User: The target is the anti-sigma factor antagonist from Geobacillus.

Target sequence: MIVNMEGVKYINSAGLGVIADSVMAARARQKELVIAGVEGSLAEIFHIVKFSSFIKLFATEKEAMDYFSGE

Starting antibody Fv: VH: QVQLKESGPGLVAPSQSLSITCTVSGFSLTDYSVHWVRQPPGKGLEWLGVIYFFGMTAYNSALMSRVSISKDNSKSQVFLKMKSLQTDDTAMYYCARLDIKIDRGYSRMDYWGQGTSVTVSS VL: QAVVTQESALTTSPGETVTLTCRSSTGAVTTSNYANWVQEKPDHLFTGLIGGTSNRVPGVPARFSGSLIGDKAALTITGAQTEDEAIYFCALDLDPVWVFGGGTKLTVL

This is the structural model for those sequences.
Amino acid sequence: MIVNMEGVKYINSAGLGVIADSVMAARARQKELVIAGVEGSLAEIFHIVKFSSFIKLFATEKEAMDYFSGE
Amino acid sequence: QVQLKESGPGLVAPSQSLSITCTVSGFSLTDYSVHWVRQPPGKGLEWLGVIYFFGMTAYNSALMSRVSISKDNSKSQVFLKMKSLQTDDTAMYYCARLDIKIDRGYSRMDYWGQGTSVTVSS
Amino acid sequence: QAVVTQESALTTSPGETVTLTCRSSTGAVTTSNYANWVQEKPDHLFTGLIGGTSNRVPGVPARFSGSLIGDKAALTITGAQTEDEAIYFCALDLDPVWVFGGGTKLTVL
């Protein structure tokens, strides 16, 4: 499952919580959720909150799609 | 008013398990993360792990096979569980709040609990 | 395993400026390590002073400042006071884990 955040420059703690809940819900069903479109200021946000340590992040949707097709 | 308070068993026999509860008030566990830290007698601080506001955890690599952290946001409680205790697990155990401000670019351990003493002895 | 190193003890006098340092075995300390400074007073009273290198916790006196000096994080007390006699710990975020230093006992004579 790919969540595309292309063009998103900011997200608050409530939005981060929704993403984390979705990742955990996917894992409970033996599925993986990844995030695409993570660049610039959004990448800085995801780094400080440690999302980069728990969730696979990609700069583009194509990179995320390639990740899944390589499996 | 921001407060954290640890509650634990005091005395634990070797090879048994430890459960400590951190009860928080004055803030929401959906907005703030919580560290667990211990201090053996006469020694410095050892970080045990963290539960982030979004519910994921990270642990001290030397202890991660024995340590588990969870929380109940609705009860304002964070739980530390630790198995296979030995005498060198004797320490003061603390919970501490981690404040992450995305738009300010900082991560800050601001408030600490008073600690709870755990002695591992037969 | 990463080690965070601090001076074991420092002595200063009231009114003097003193700087405590915090070094990582993994390399230079940067702003991405979000250096924290925590004060311990008797009996086991822990108070956060600074996090994110330089960001003071509300209510902490302005004489406490945080910075990076060379490859280390630093806590500077400008105009030390007798009540500043304490043990000072640094903690570094070494992603996604945190590591505490051994603590510096500051004596103010």

Every structure and binding outcome here is computed rather than measured.

Numbering each chain sequentially, HC F53 in CDR-H2 rests against target S13, L16 and V49. What does HC F53Y do?

Model: The mutant is inferior by the score, so the starting design remains the baseline. No reliable pose emerges, but the added hydroxyl may be costly to bury beside leucine and valine.

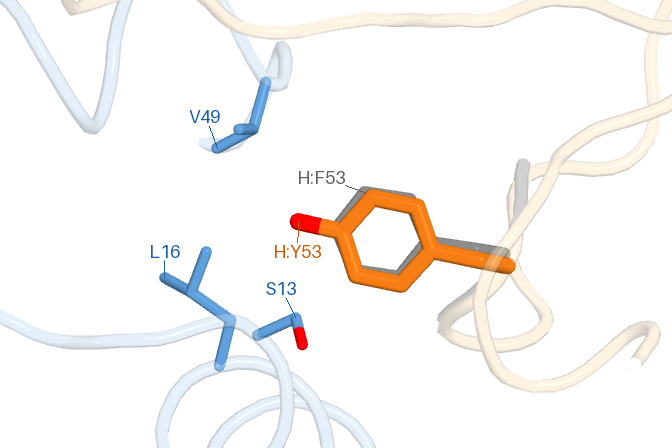
HC F53Y is overlaid on the baseline pose, with the old side chain gray, the new one orange and target S13, L16 and V49 blue. Only one of the repeated predictions is pictured each time, with dashes for its possible hydrogen bonds; the discussion ignores those that don't recur across predictions.

User: Next door, HC F54 contacts target A20, V49, F51 and F54. How about HC F54Y?

Model: By the score it is far superior, and it becomes the baseline. Tyrosine keeps those contacts and adds a hydrogen bond to the backbone of target V49, which probably anchors the ring in its hydrophobic pocket.

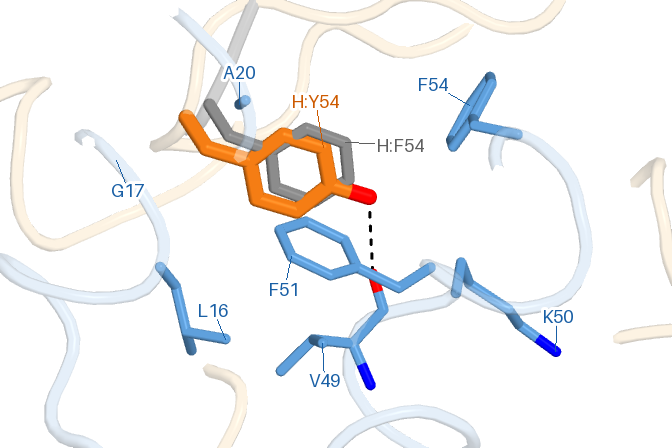
HC F54Y appears among target A20, V49, F51 and F54.

User: What about HC F53L, replacing the ring against target S13, L16 and V49?

Model: It scores as far inferior, with no trustworthy pose. Leucine is also hydrophobic, so the site seems to need phenylalanine's size or flat shape too.

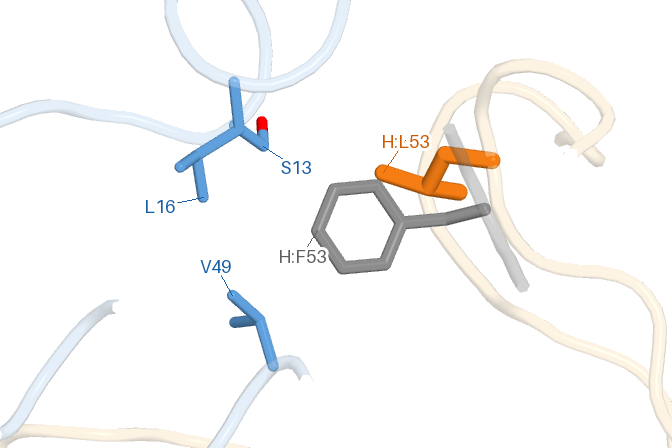
HC F53L is laid onto the baseline pose near target S13, L16 and V49.

User: In CDR-H3, HC I100 leans on target I48 and HC G105 grazes it. In CDR-L3, LC D93 forms a salt bridge with target K50. How does HC I100Y + HC G105T + LC D93E fare?

Model: The score rates it far inferior. HC Y100 contacts target I48 and V49, HC T105 meets target I48, LC E93 keeps the bridge, and HC D31 gains a hydrogen bond to target S13. These contacts do not explain the loss.

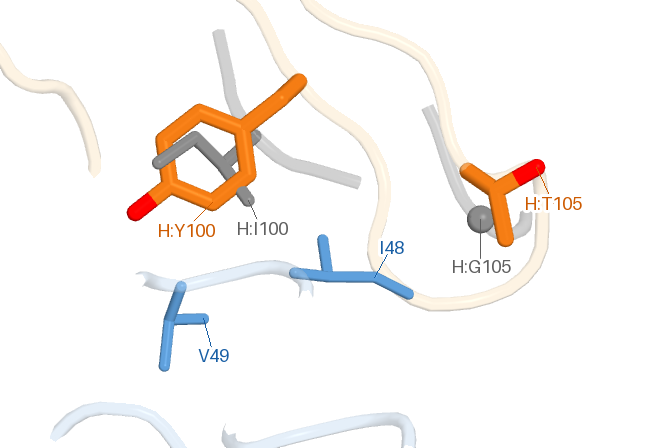
HC I100Y + HC G105T is shown with target I48 and V49.

User: HC T30 in CDR-H1 has no consistent contact with the target. And HC T30M?

Model: It scores about level and is not kept. Methionine only brushes target S13, and HC D31 again hydrogen-bonds to that serine, apparently adding little.

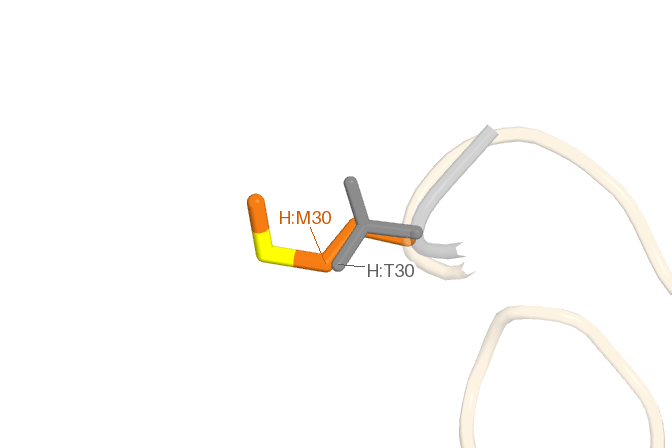
HC T30M is shown with no target residue close enough to draw.

User: HC Y52 in CDR-H2 lies against target K50 and F54, HC F53 against target S13, L16 and V49, and HC Y106 in CDR-H3 skims target I48. What of HC Y52R + HC F53W + HC Y106F?

Model: This mutant is far inferior by the score and cannot be placed with confidence. Arginine might repel target K50, and tryptophan might be too bulky, but their effects are not separated.

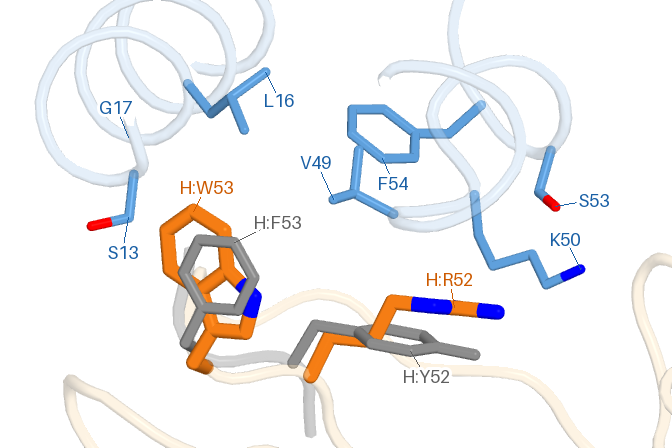
HC Y52R + HC F53W is drawn with target S13, L16, V49, K50 and F54.

User: What does LC D93E do alone, at the salt bridge to target K50?

Model: It is inferior by the score. Glutamate retains the bridge and also lies along the lysine, so no lost contact explains this. Perhaps the longer side chain fits less comfortably.

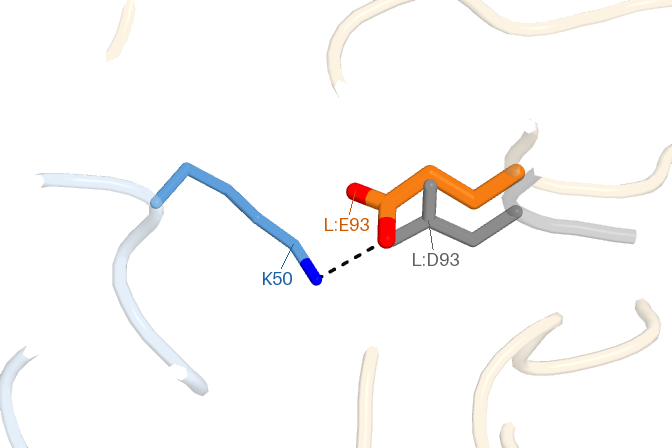
LC D93E appears beside target K50.

User: HC Y54 fills its pocket and bonds to target V49, HC G105 grazes target I48, and LC D95 in CDR-L3 hydrogen-bonds to target S53. How about HC Y54D + HC G105P + LC D95P?

Model: By the score, the combination is far inferior, and its pose is uncertain. A charge in the hydrophobic pocket is a plausible cause, though either proline could also distort its loop.

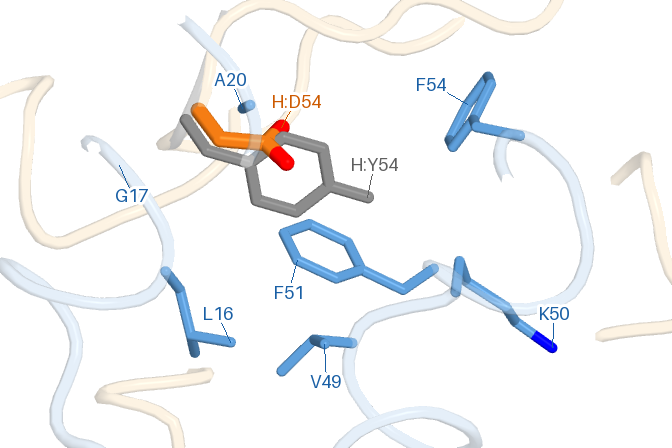
HC Y54D is overlaid on the baseline pose among target A20, V49, F51 and F54.

User: And HC Y54A alone, where the ring meets target A20, V49, F51 and F54?

Model: That scores as far inferior, without a dependable pose. Alanine can neither fill the pocket nor supply the hydroxyl, suggesting that this tyrosine is a central anchor.

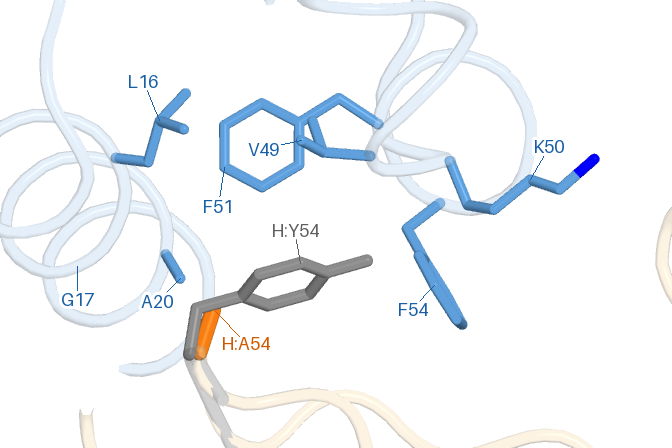
HC Y54A is set on the baseline pose beside target A20, V49, F51 and F54.

User: HC Y52 touches target K50 and F54, HC F53 touches target S13, L16 and V49, and HC I100 touches target I48. What follows from HC Y52D + HC F53L + HC I100V?

Model: A far inferior score follows, with no clear placement. All three substitutions shrink side chains that cover the target. HC F53L is already damaging alone and may account for much of the loss.

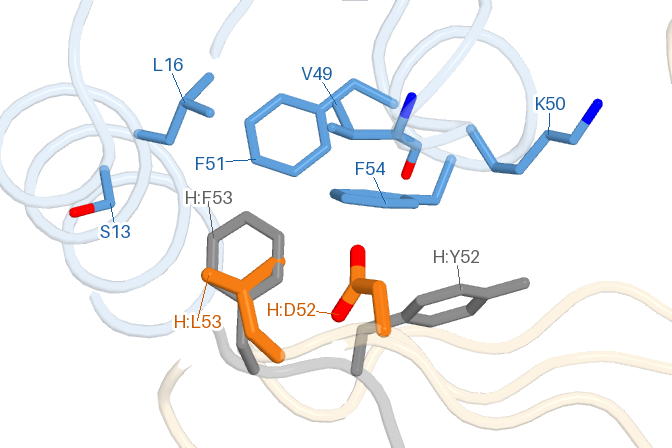
HC Y52D + HC F53L is shown near target S13, L16, V49, K50 and F54.

User: HC Y54 bonds to the backbone of target V49, HC I100 covers target I48, and LC D95 bonds to target S53. How does HC Y54E + HC I100R + LC D95S compare?

Model: It comes out far inferior by the score, and its contacts cannot be assigned reliably. Bringing charges onto two hydrophobic patches is the likely problem.

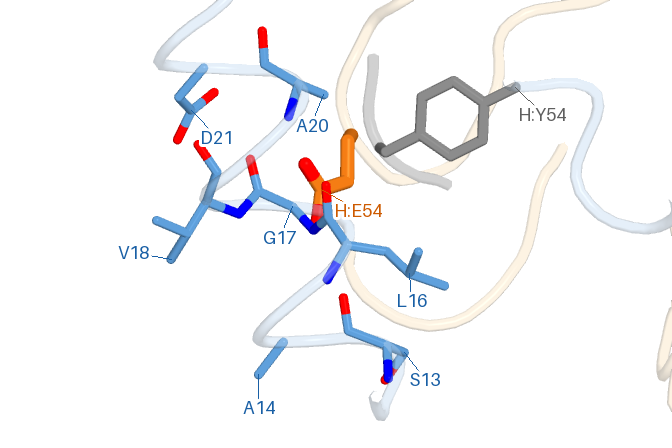
HC Y54E is laid onto the baseline pose near target L16, G17, A20 and D21.

User: In the baseline, HC M56 of CDR-H2 stretches across target A20, V23, M24 and F54. What about HC M56G?

Model: The score marks it inferior. Glycine scarcely reaches target F54, HC Y52 loses that residue, and LC D95 loses its bond to target S53. HC Y52 and HC I100 pick up target V49, and HC Y54 bonds to the backbone of target K50, but this apparently cannot replace methionine's coverage of the helical surface.

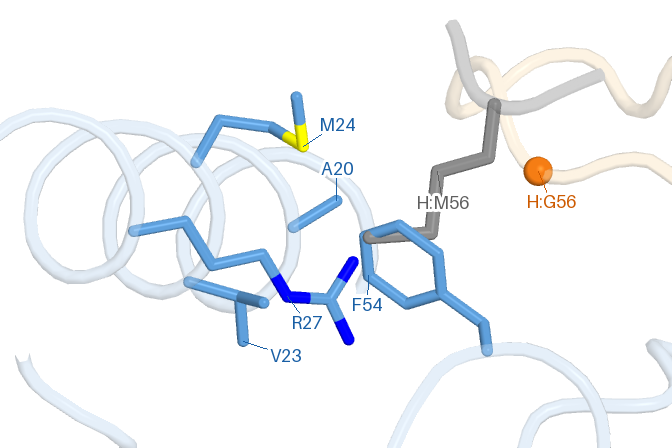
HC M56G appears with target A20, V23, M24, R27 and F54.

User: HC G105 makes only glancing contact with target I48. What does HC G105R do?

Model: The score is essentially unchanged, and the baseline stays. Arginine reaches target E44 and forms a salt bridge, whose benefit may be offset by the cost of shedding water and ordering a flexible side chain.

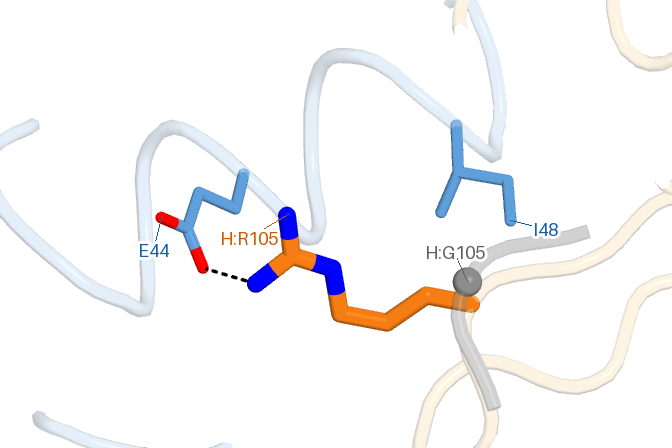
HC G105R is drawn with target E44 and I48.

User: HC M56 covers target A20, V23, M24 and F54, HC I102 in CDR-H3 sits on target I45 and V49, and LC D93 pairs with target K50. And HC M56V + HC I102N + LC D93E?

Model: It is far inferior by the score, with no convincing pose. LC D93E is unfavorable alone, and valine's shorter reach and asparagine's polarity may compound that.

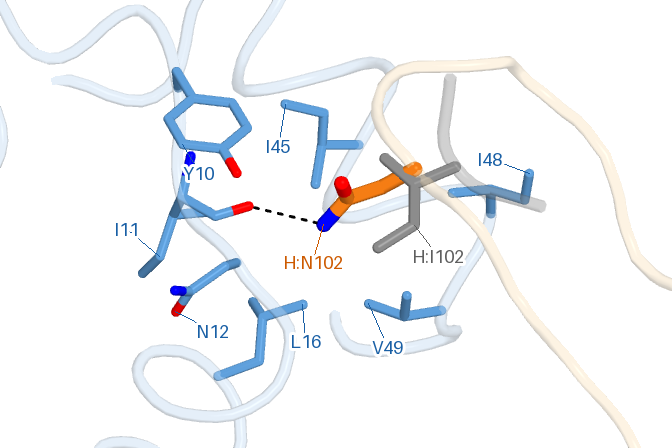
HC I102N is shown among target L16, I45, I48 and V49.

User: HC F53 and HC Y54 flank target V49, while HC G105 brushes target I48. How does HC F53W + HC Y54I + HC G105V do?

Model: The score places it far inferior, and the pose is unresolved. Enlarging one ring while removing the other probably spoils their fit, though no substitution is isolated here.

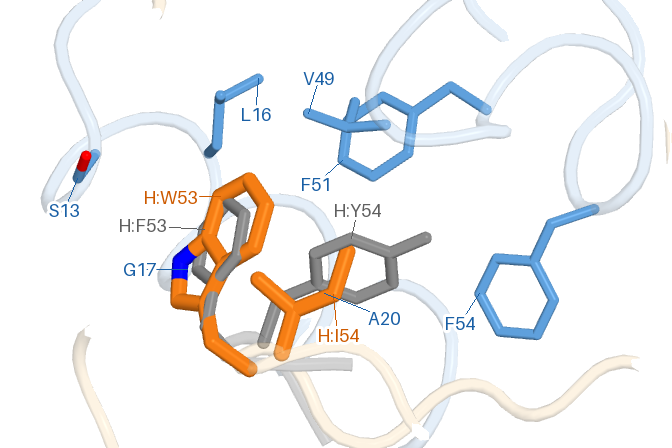
HC F53W + HC Y54I appears with target L16, A20, V49, F51 and F54.

User: HC T30 lacks a stable contact, LC Y34 in CDR-L1 rests on target I48, and LC D93 bridges to target K50. What about HC T30M + LC Y34D + LC D93S?

Model: This mutant is far superior by the score, and all three substitutions enter the baseline. HC M30 skims target S13, LC D34 only grazes target I48, and LC S93 hydrogen-bonds to target K50. Target S13 gains a hydrogen bond from HC D31 and contact with HC I102, while target S53 trades its bond with LC D95 for contact with LC P96.

Since HC T30M alone is neutral, the LC pair probably matters, perhaps because smaller side chains let the loops settle better. Neither can be credited individually.

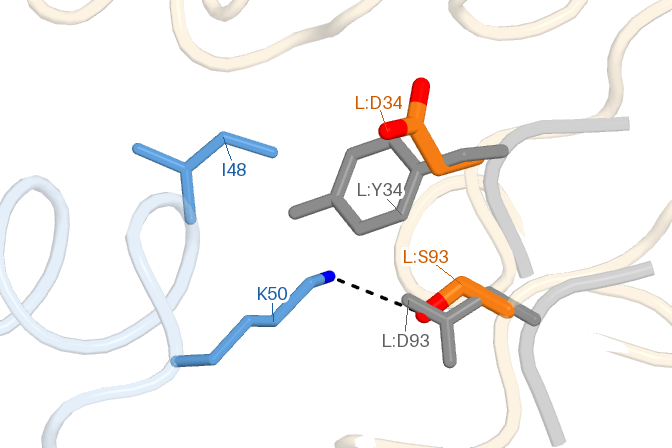
LC Y34D + LC D93S is shown beside target I48 and K50.

User: Which design is best overall, and what does this target want?

Model: The best carries HC T30M + HC F54Y + LC Y34D + LC D93S and is far superior to the start by the score, with a confidently predicted interface.

Its sequence: VH: QVQLKESGPGLVAPSQSLSITCTVSGFSLMDYSVHWVRQPPGKGLEWLGVIYFYGMTAYNSALMSRVSISKDNSKSQVFLKMKSLQTDDTAMYYCARLDIKIDRGYSRMDYWGQGTSVTVSS VL: QAVVTQESALTTSPGETVTLTCRSSTGAVTTSNDANWVQEKPDHLFTGLIGGTSNRVPGVPARFSGSLIGDKAALTITGAQTEDEAIYFCALSLDPVWVFGGGTKLTVL

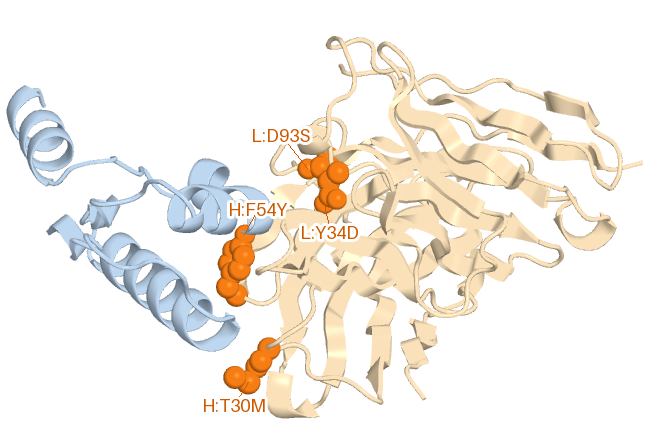
The whole final complex shows the target pale blue, the binder pale orange and the side chains changed from the start as orange spheres.

The predictions favor hydrophobic coverage around target V49, led by CDR-H2: phenylalanine at HC 53, tyrosine at HC 54 for its ring and backbone hydrogen bond, and a long nonpolar side chain such as methionine at HC 56. HC Y52, HC I100 and HC I102 extend that coverage, though they are only varied in combinations.

Around the target's loop residue K50, they favor short polar side chains: a hydrogen bond from LC S93 and a salt bridge from LC D95, in a design that also has LC D34. They disfavor resizing or hydroxylating HC F53, removing the HC Y54 ring, trimming HC M56 to glycine, placing glutamate at LC 93 and, probably, putting charges on the hydrophobic patch. Extra polar contacts at the rim bring little predicted gain on their own.